# Designing an antibody Fv against an ACT domain-containing protein

The target is an ACT domain-containing protein from unclassified Hydrogenophaga: MPAEHHLPTLLKQMAPSVHPEVFVFCCFSNGRLPEALSPVGSFHEPEGLTAIVPLRQAQALGLAFQFESRMVTLTIHSALDAVGFLARISAALASQGIACNVVSAFHHDHLFVPRDRLDDALRALDELSRSG

The starting Fv, with its heavy chain (HC) and light chain (LC) each numbered sequentially: VH: EVQLVESGGGLVQPGGSLRLSCAASGFNINVHAIHWVRQAPGKGLEWVGWIYPEVGSTDYADSVKGRFTISADTSKNTAYLQMNSLRAEDTAVYYCARDRYVFDYWGQGTLVTVSS VL: DIQMTQSPSSLSASVGDRVTITCRASQDIKYELAWYQQKPGKAPKLLIYSASRLHSGVPSRFSGSGSGTDFTLTISSLQPEDFATYYCQQYYDPPGTFGQGTKVEIK

The two are predicted to dock like this:
Amino acid sequence: MPAEHHLPTLLKQMAPSVHPEVFVFCCFSNGRLPEALSPVGSFHEPEGLTAIVPLRQAQALGLAFQFESRMVTLTIHSALDAVGFLARISAALASQGIACNVVSAFHHDHLFVPRDRLDDALRALDELSRSG
Amino acid sequence: EVQLVESGGGLVQPGGSLRLSCAASGFNINVHAIHWVRQAPGKGLEWVGWIYPEVGSTDYADSVKGRFTISADTSKNTAYLQMNSLRAEDTAVYYCARDRYVFDYWGQGTLVTVSS
Amino acid sequence: DIQMTQSPSSLSASVGDRVTITCRASQDIKYELAWYQQKPGKAPKLLIYSASRLHSGVPSRFSGSGSGTDFTLTISSLQPEDFATYYCQQYYDPPGTFGQGTKVEIK
């Protein structure tokens, strides 16, 4: 499936989809992921392994976590070398005071926004799609 | 246009099994959560479970855990609800619905009757 | 699980009446509440999301209000086609949970 590079098309056709779970960010200082976790993403840092996991799994294991969020997948296939897409999205959310953490994966950009700001975030994205 | 069409309902004896289908058109189920919601005759709506095929994850209501399984065949753009060890209290109209944080599209429903 | 309690369970009203249905959450759900309308033999339809925002195509006689734990659906002037059962749903804490429903009957 070919990735999209054209910024106006990316904005108009981003088509957000929301994962049903609440996600949190955990850090494992020993760099090892417990077997019971099913992360949607991870990243090795000098401080340990960052993992983005369902809140229910973090709670079941008694883990420390931060940033209770909802994952919004932009379902358009965006090119990794596309220019401006995340910049426009980040600016739109920032103008509304909405935090956003982004994973730019192989096929899609995935946004993590505060769980209590989801509806505001989706409205901001819808407005950006219309104005793009 | 977005459509969801359930099928596979019918009469089954307690302890039996049944597989429901939710055929989607107008969108790709691979990148959307699909929920099953049921409604017993004369009763309210009860969430049954969801699948989010992109991540390959599912979840179920406690009342059906271990007995029901949700799956998807993205090549057919279809979600499935496999119901095993059926009980009389599973009698209901079963709907599938698309999740965009609220259920914005619902199928017409398919009736499952579990009767001895 | 967040419990959603609707009141009343049923009501009868005349065409033109103002109808009010309430929904109470067992904990703070902010504004993340939806209302659905279900006519006999049909699937539910989304009316309101985010507590107060009308879904596309919904008549303006429907309105929603509230935040936190107490929410209200109002039909300002009841029409014959509004005979239905109404459900609230929280979507703040997945899985979303529904109220038990309120049946609105036309006198």

All structures and binding outcomes here come from computation, and none has been measured.

## The CDR1 loops and HC CDR3

What does HC V31N with LC Y31H do to the starting design?

Predicted binding is improved, and this candidate becomes the best design so far. HC N31 keeps the valine's backbone hydrogen bond to target S17 and its contact with target T75, while LC H31 gives up the tyrosine's hydrogen bond to the target D116 backbone. Elsewhere, HC Y52 now meets target V18, and HC R100 meets target L122. These additions may explain the gain, since the mutated residues' own contacts do not.

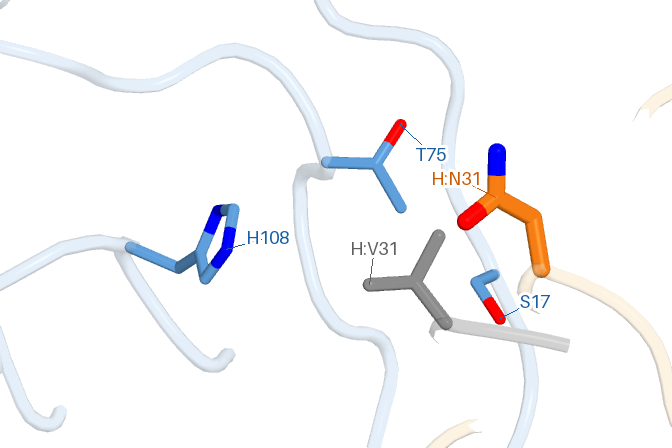
HC V31N, with the old side chain in gray, the new one in orange, and target S17, T75 and H108 in blue. Dashes in these pictures mark polar contacts in a single prediction; the discussion ignores those that don't recur across predictions.

How does HC R100Y fare together with LC D93S?

It comes out far behind in the prediction and is dropped. HC R100 lies against target L122 and forms a salt bridge with target D126, whereas the tyrosine rests on target P16 and S17. LC S93 only grazes target R115, where the aspartate makes a salt bridge. Losing charge pairs on both chains probably causes the setback, though their shares cannot be separated.

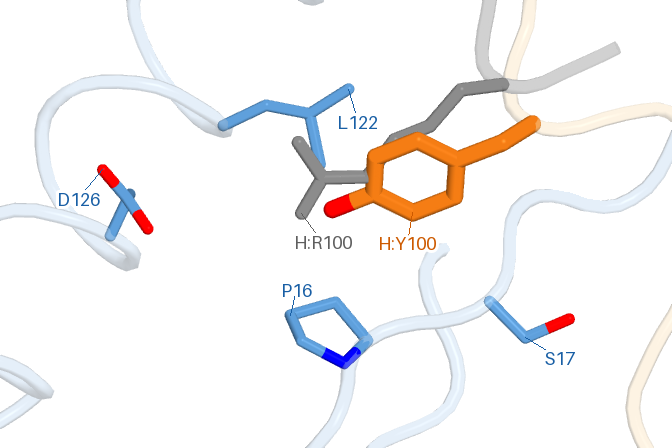
HC R100Y with target P16, S17, L122 and D126.

What is the effect of HC D99Q/Y101V?

The predicted effect is positive, and both mutations are carried forward. HC D99 hardly reaches target P20, but the neutral glutamine hydrogen-bonds to the target V18 backbone. HC V101 keeps the tyrosine's contacts with target L118 and L122 and releases target D119. LC S50 and LC Y91 settle against that aspartate, although the serine loses its hydrogen bond to it. A compact hydrophobic side chain seems sufficient for these helix leucines.

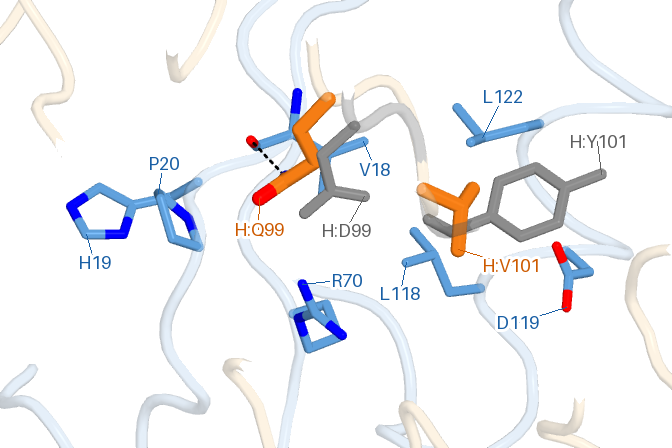
HC D99Q/Y101V with target V18, P20, L118, D119 and L122.

## The charged surface and the loop around target P20

Does LC Y49F/S50N make a difference?

Predicted binding is essentially unchanged, so the best design so far stays. LC F49, a framework residue, sits more firmly against target D119 than the tyrosine, while LC N50 loses the serine's contact there. Salt bridges appear from LC E32 to target R115 and from LC R53 to target D119, but LC Y91 loses a hydrogen bond to the latter. The gains and losses plausibly cancel.

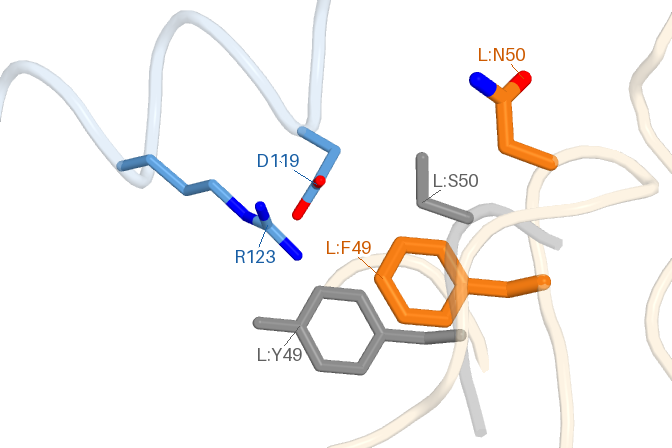
LC Y49F/S50N beside target D119 and R123.

What about HC S57E with LC E32P?

This candidate comes out about level in the prediction and is not kept. HC E57 turns a faint contact with target H19 into a hydrogen bond, but brings negative charge near target E21. LC P32 removes a similar like-charge pairing with target D119 and only skims target R115 and D116. One repulsion may simply replace another.

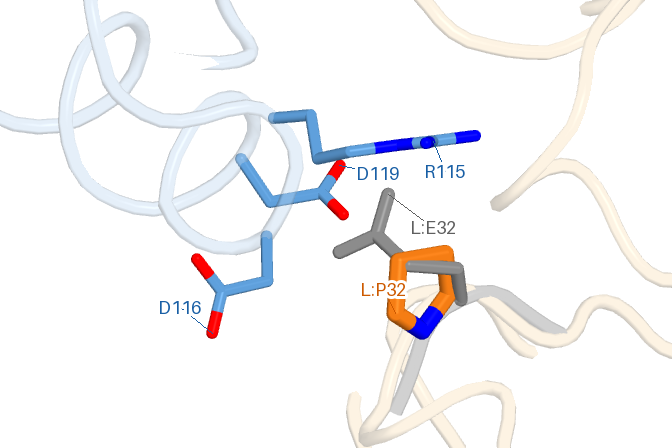
LC E32P near target R115, D116 and D119.

How does the calculation treat HC H35F with LC Y92E?

The pair is disfavored and set aside. HC F35 reaches target P20, where the histidine has no steady partner. LC E92 keeps the backbone hydrogen bond to target R115 and swaps the tyrosine's packing against that arginine for a salt bridge. These contacts look attractive and do not readily explain the result. The cost may lie in the lost aromatic packing, or in HC Q99 losing its hydrogen bond to the target V18 backbone.

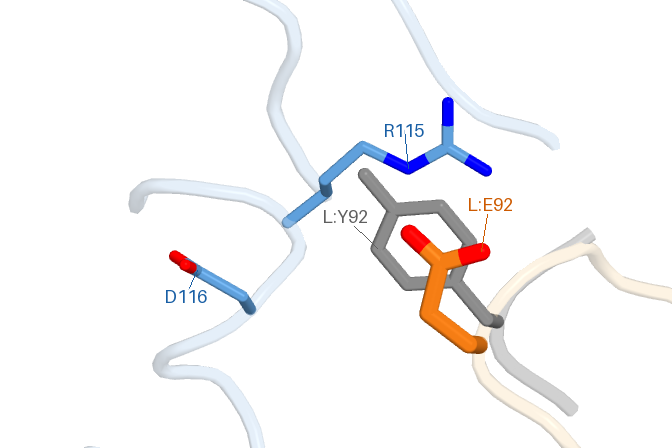
LC Y92E with target R115 and D116.

What happens when HC R100Y is paired with LC P94Y?

Predicted binding is sharply reduced, and neither mutation is kept. HC Y100 again abandons target L122 and D126, this time for target P16. LC P94 lies against target P20 and V22, while the bulkier tyrosine keeps the first and trades the second for target E21 and R56. Both candidates with HC R100Y fall far behind, which points to the missing arginine, though the LC mutation may add to the loss.

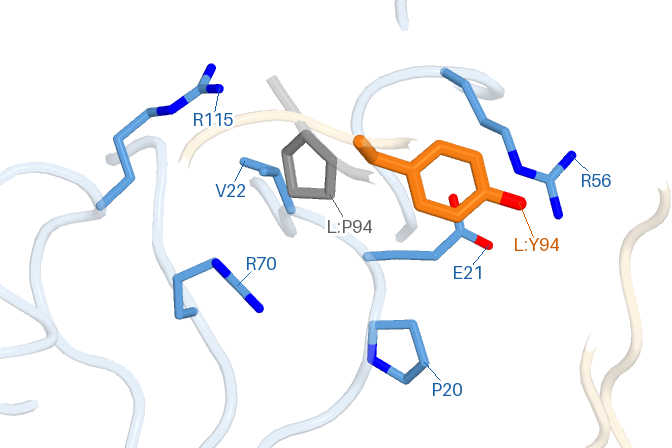
LC P94Y among target P20, E21, V22 and R56.

## HC CDR2 and the contacts along the target helix

Where does HC Y52P/R100S land?

It lands far behind the best design so far in the prediction. HC P52 still touches target H19 and P20 but cannot supply the tyrosine's hydrogen bond to target S17. The short, uncharged HC S100 loses target L122 and the salt bridge to target D126, and merely brushes target V18. New contacts from HC P53 and HC V55 to target H19 apparently fail to compensate.

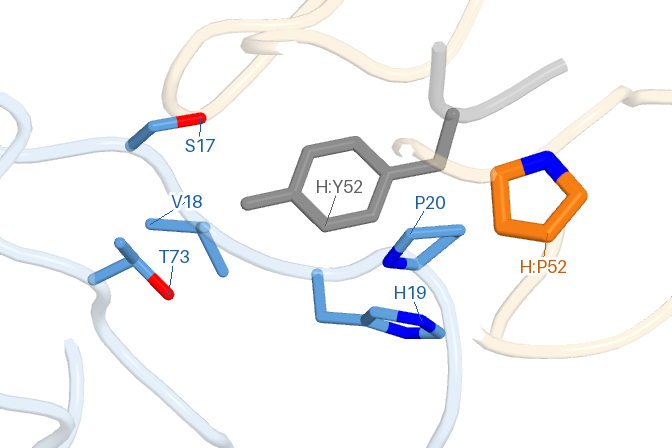
HC Y52P with target S17, V18, H19 and P20.

How do the charge changes HC D59K and LC S50E play out?

Their predicted effect is negative, and both are discarded. HC K59 replaces a salt bridge to target R56 with a meeting of positive charges. LC E50 keeps the serine's contact with target D119 and gains a salt bridge to target R123, but puts an acid beside target D119 and D120. Repulsion at either site could outweigh the new pairing.

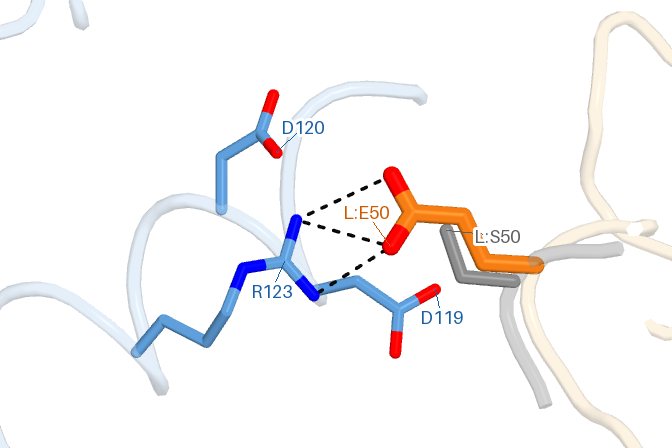
LC S50E beside target D119, D120 and R123.

What comes of HC E54L/V55L?

The calculation favors it, making this the best design so far. HC E54 only skirts target T73, T75 and H108, whereas the leucine settles against target T73, whose methyl group may suit a nonpolar neighbor. HC L55, like the valine, scarcely meets target H19. Across the interface, target D119 gains a contact with LC Y49, a hydrogen bond from LC S50 and a salt bridge with LC R53, so part of the benefit may be indirect. HC Q99 loses its hydrogen bond to target V18, suggesting that bond is dispensable.

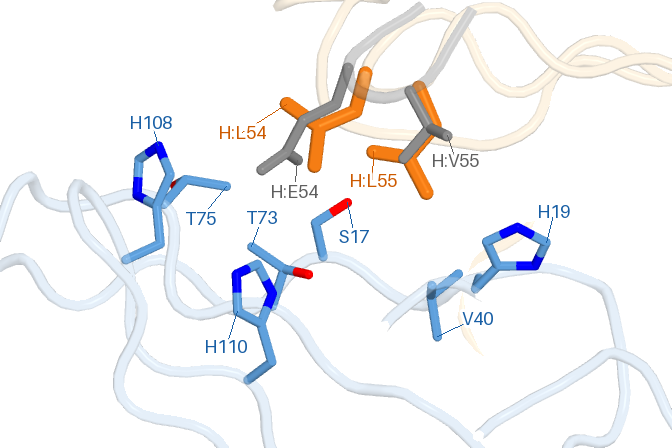
HC E54L/V55L with target H19, T73, T75 and H108.

And what of HC L54E/R100Q?

Predicted binding is reduced, so HC L54 and HC R100 stay. The restored glutamate leaves target T73 and only just reaches target H108. HC Q100 is long and polar but uncharged, and exchanges target L122 and D126 for glancing contacts with target P16, S17 and V18. LC R53 also loses a salt bridge to target D120. Either mutation could account for the decline.

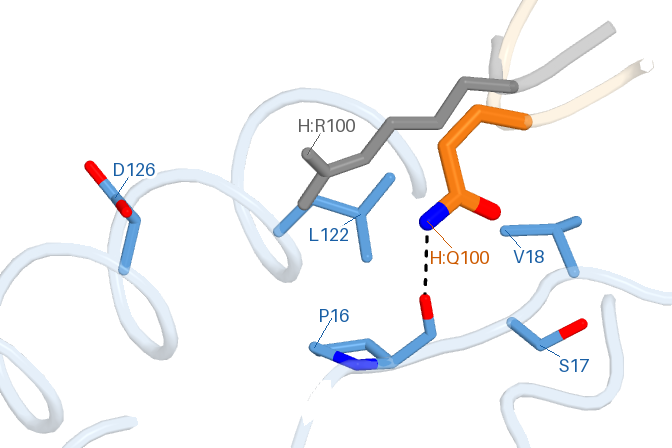
HC R100Q with target P16, S17, V18, L122 and D126.

Does HC S57I with LC Y91K shift the prediction?

The predicted effect is neutral, and the candidate is not adopted. HC I57 makes fuller contact with target H19 than the serine, while LC K91, like the tyrosine, stays at the fringe of target R70. HC Q99 loses touch with target P20. As with HC S57E, a closer approach to target H19 brings no evident net benefit.

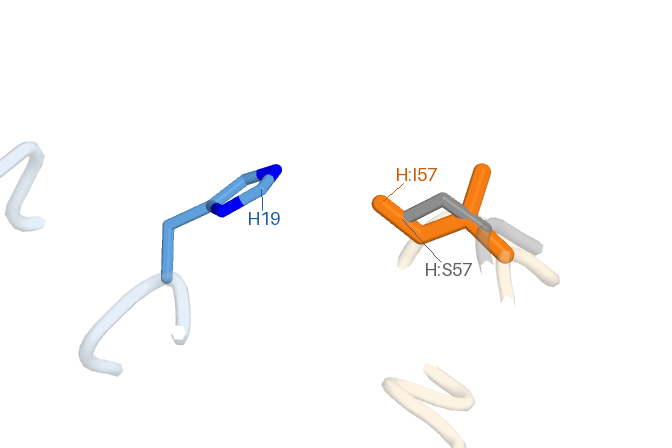
HC S57I next to target H19.

## The CDR3 loops and their neighbors

What follows from HC Q99A with LC P94Y?

This candidate is disfavored by the calculation and left behind. HC Q99 rests against target P20, but the small alanine finds no lasting contact. LC Y94 meets target R56 in place of the proline's partners, target P20 and V22. Both mutations thus withdraw contacts from the same target loop, a likely reason for the result. The salt bridge from LC R53 to target D119 also disappears.

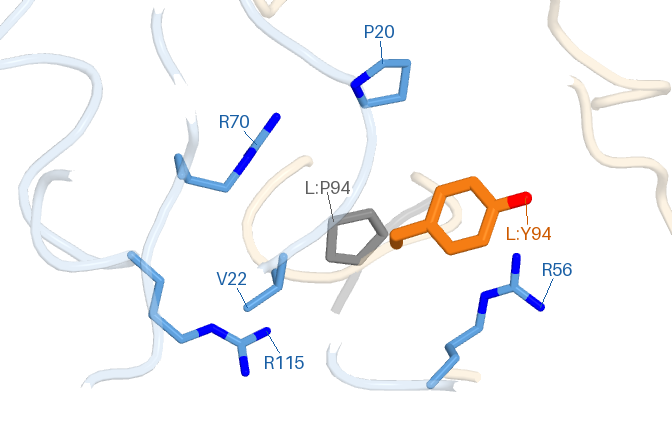
LC P94Y with target P20, V22 and R56.

What if LC P94Y comes with HC Q99I instead?

The predicted effect is strongly negative, and the best design so far stands. HC I99 also loses target P20, and LC Y94 again leaves target P20 and V22 for target R56. Only HC position 99 differs from the previous candidate, so isoleucine appears less suitable than alanine in this setting. Its branched shape may fit the loop poorly, but the contacts do not explain the difference.

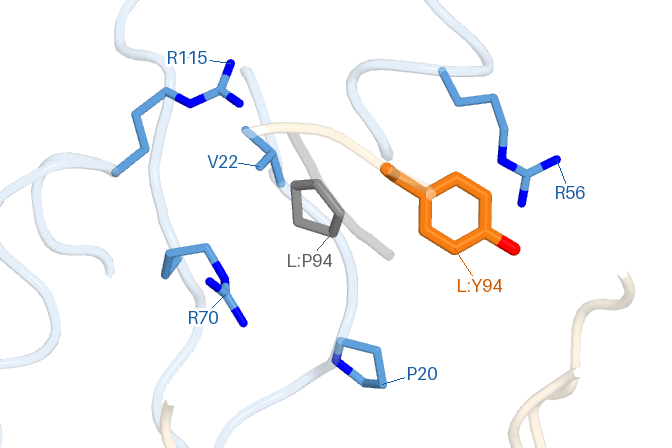
LC P94Y amid target P20, V22, R56, R70 and R115.

How does HC H32Y/V101I compare?

Predicted binding is about the same, and the mutations are not retained. HC Y32 stays as marginal to target S17 as the histidine. HC I101 keeps the valine's contact with target D119 and exchanges target L118 for L122, while HC Q99 slips away from target P20. This helix face seems to accept either branched hydrophobic residue.

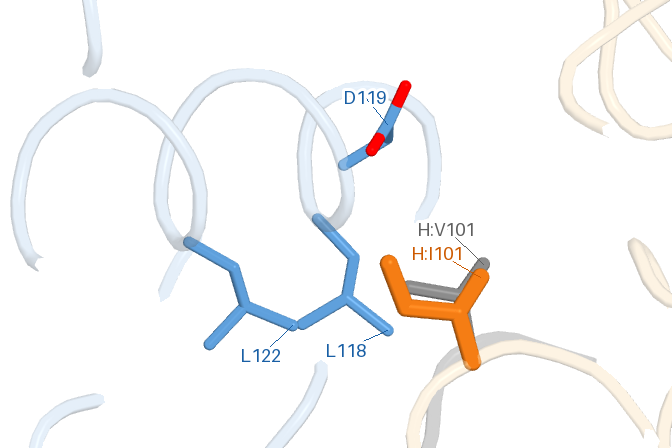
HC V101I against target L118, D119 and L122.

## The whole interface

The best design overall carries HC V31N/E54L/V55L/D99Q/Y101V and LC Y31H. It comes out far ahead of the starting design in the prediction, with a confidently modelled interface. Its mutations arrive in pairs, so none earns individual credit.

Its sequence is: VH: EVQLVESGGGLVQPGGSLRLSCAASGFNINNHAIHWVRQAPGKGLEWVGWIYPLLGSTDYADSVKGRFTISADTSKNTAYLQMNSLRAEDTAVYYCARQRVVFDYWGQGTLVTVSS VL: DIQMTQSPSSLSASVGDRVTITCRASQDIKHELAWYQQKPGKAPKLLIYSASRLHSGVPSRFSGSGSGTDFTLTISSLQPEDFATYYCQQYYDPPGTFGQGTKVEIK

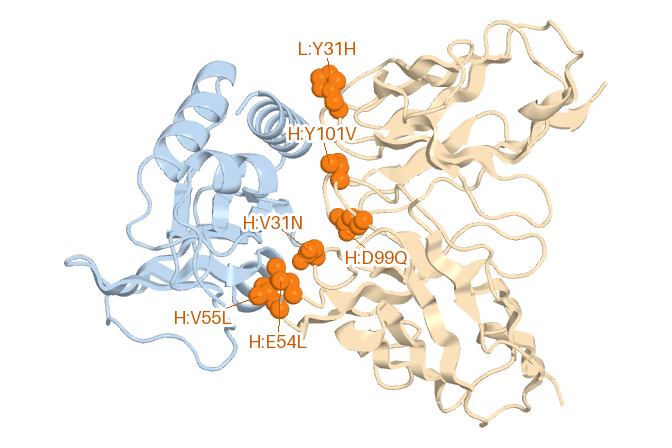
The final complex, with the target in pale blue, the binder in pale orange, and side chains that differ from the start as orange spheres.

What does this target want from a binder?

Along the target helix, the predictions favor arginine at HC 100, long enough to lie against target L122 and charged to pair with target D126. Every candidate that replaces it falls behind, although each also carries another mutation. Beside it, HC 101 suits a branched hydrophobic residue. The acidic target D119 and D120 are met by positive LC R53, with the small LC S50 hydrogen-bonding to the former. Nearby, target R115 is held by an aromatic ring at LC 92 and an acid at LC 93.

Around target P20, the predictions favor close packing from small HC A33, aromatic HC W50 and HC Y52, glutamine at HC 99 and proline at LC 94. HC Y52 and HC N31 add hydrogen bonds to target S17, and nonpolar HC L54 covers target T73.

The disfavored candidates suggest avoiding tyrosine at LC 94, proline at HC 52, alanine or isoleucine at HC 99, and HC H35F combined with LC Y92E. They also argue against pairing a positive charge near target R56 with an added acid beside target D119 and D120. In these predictions, a new salt bridge or hydrogen bond is no assurance of a gain when it comes with lost packing or a like-charged neighbor.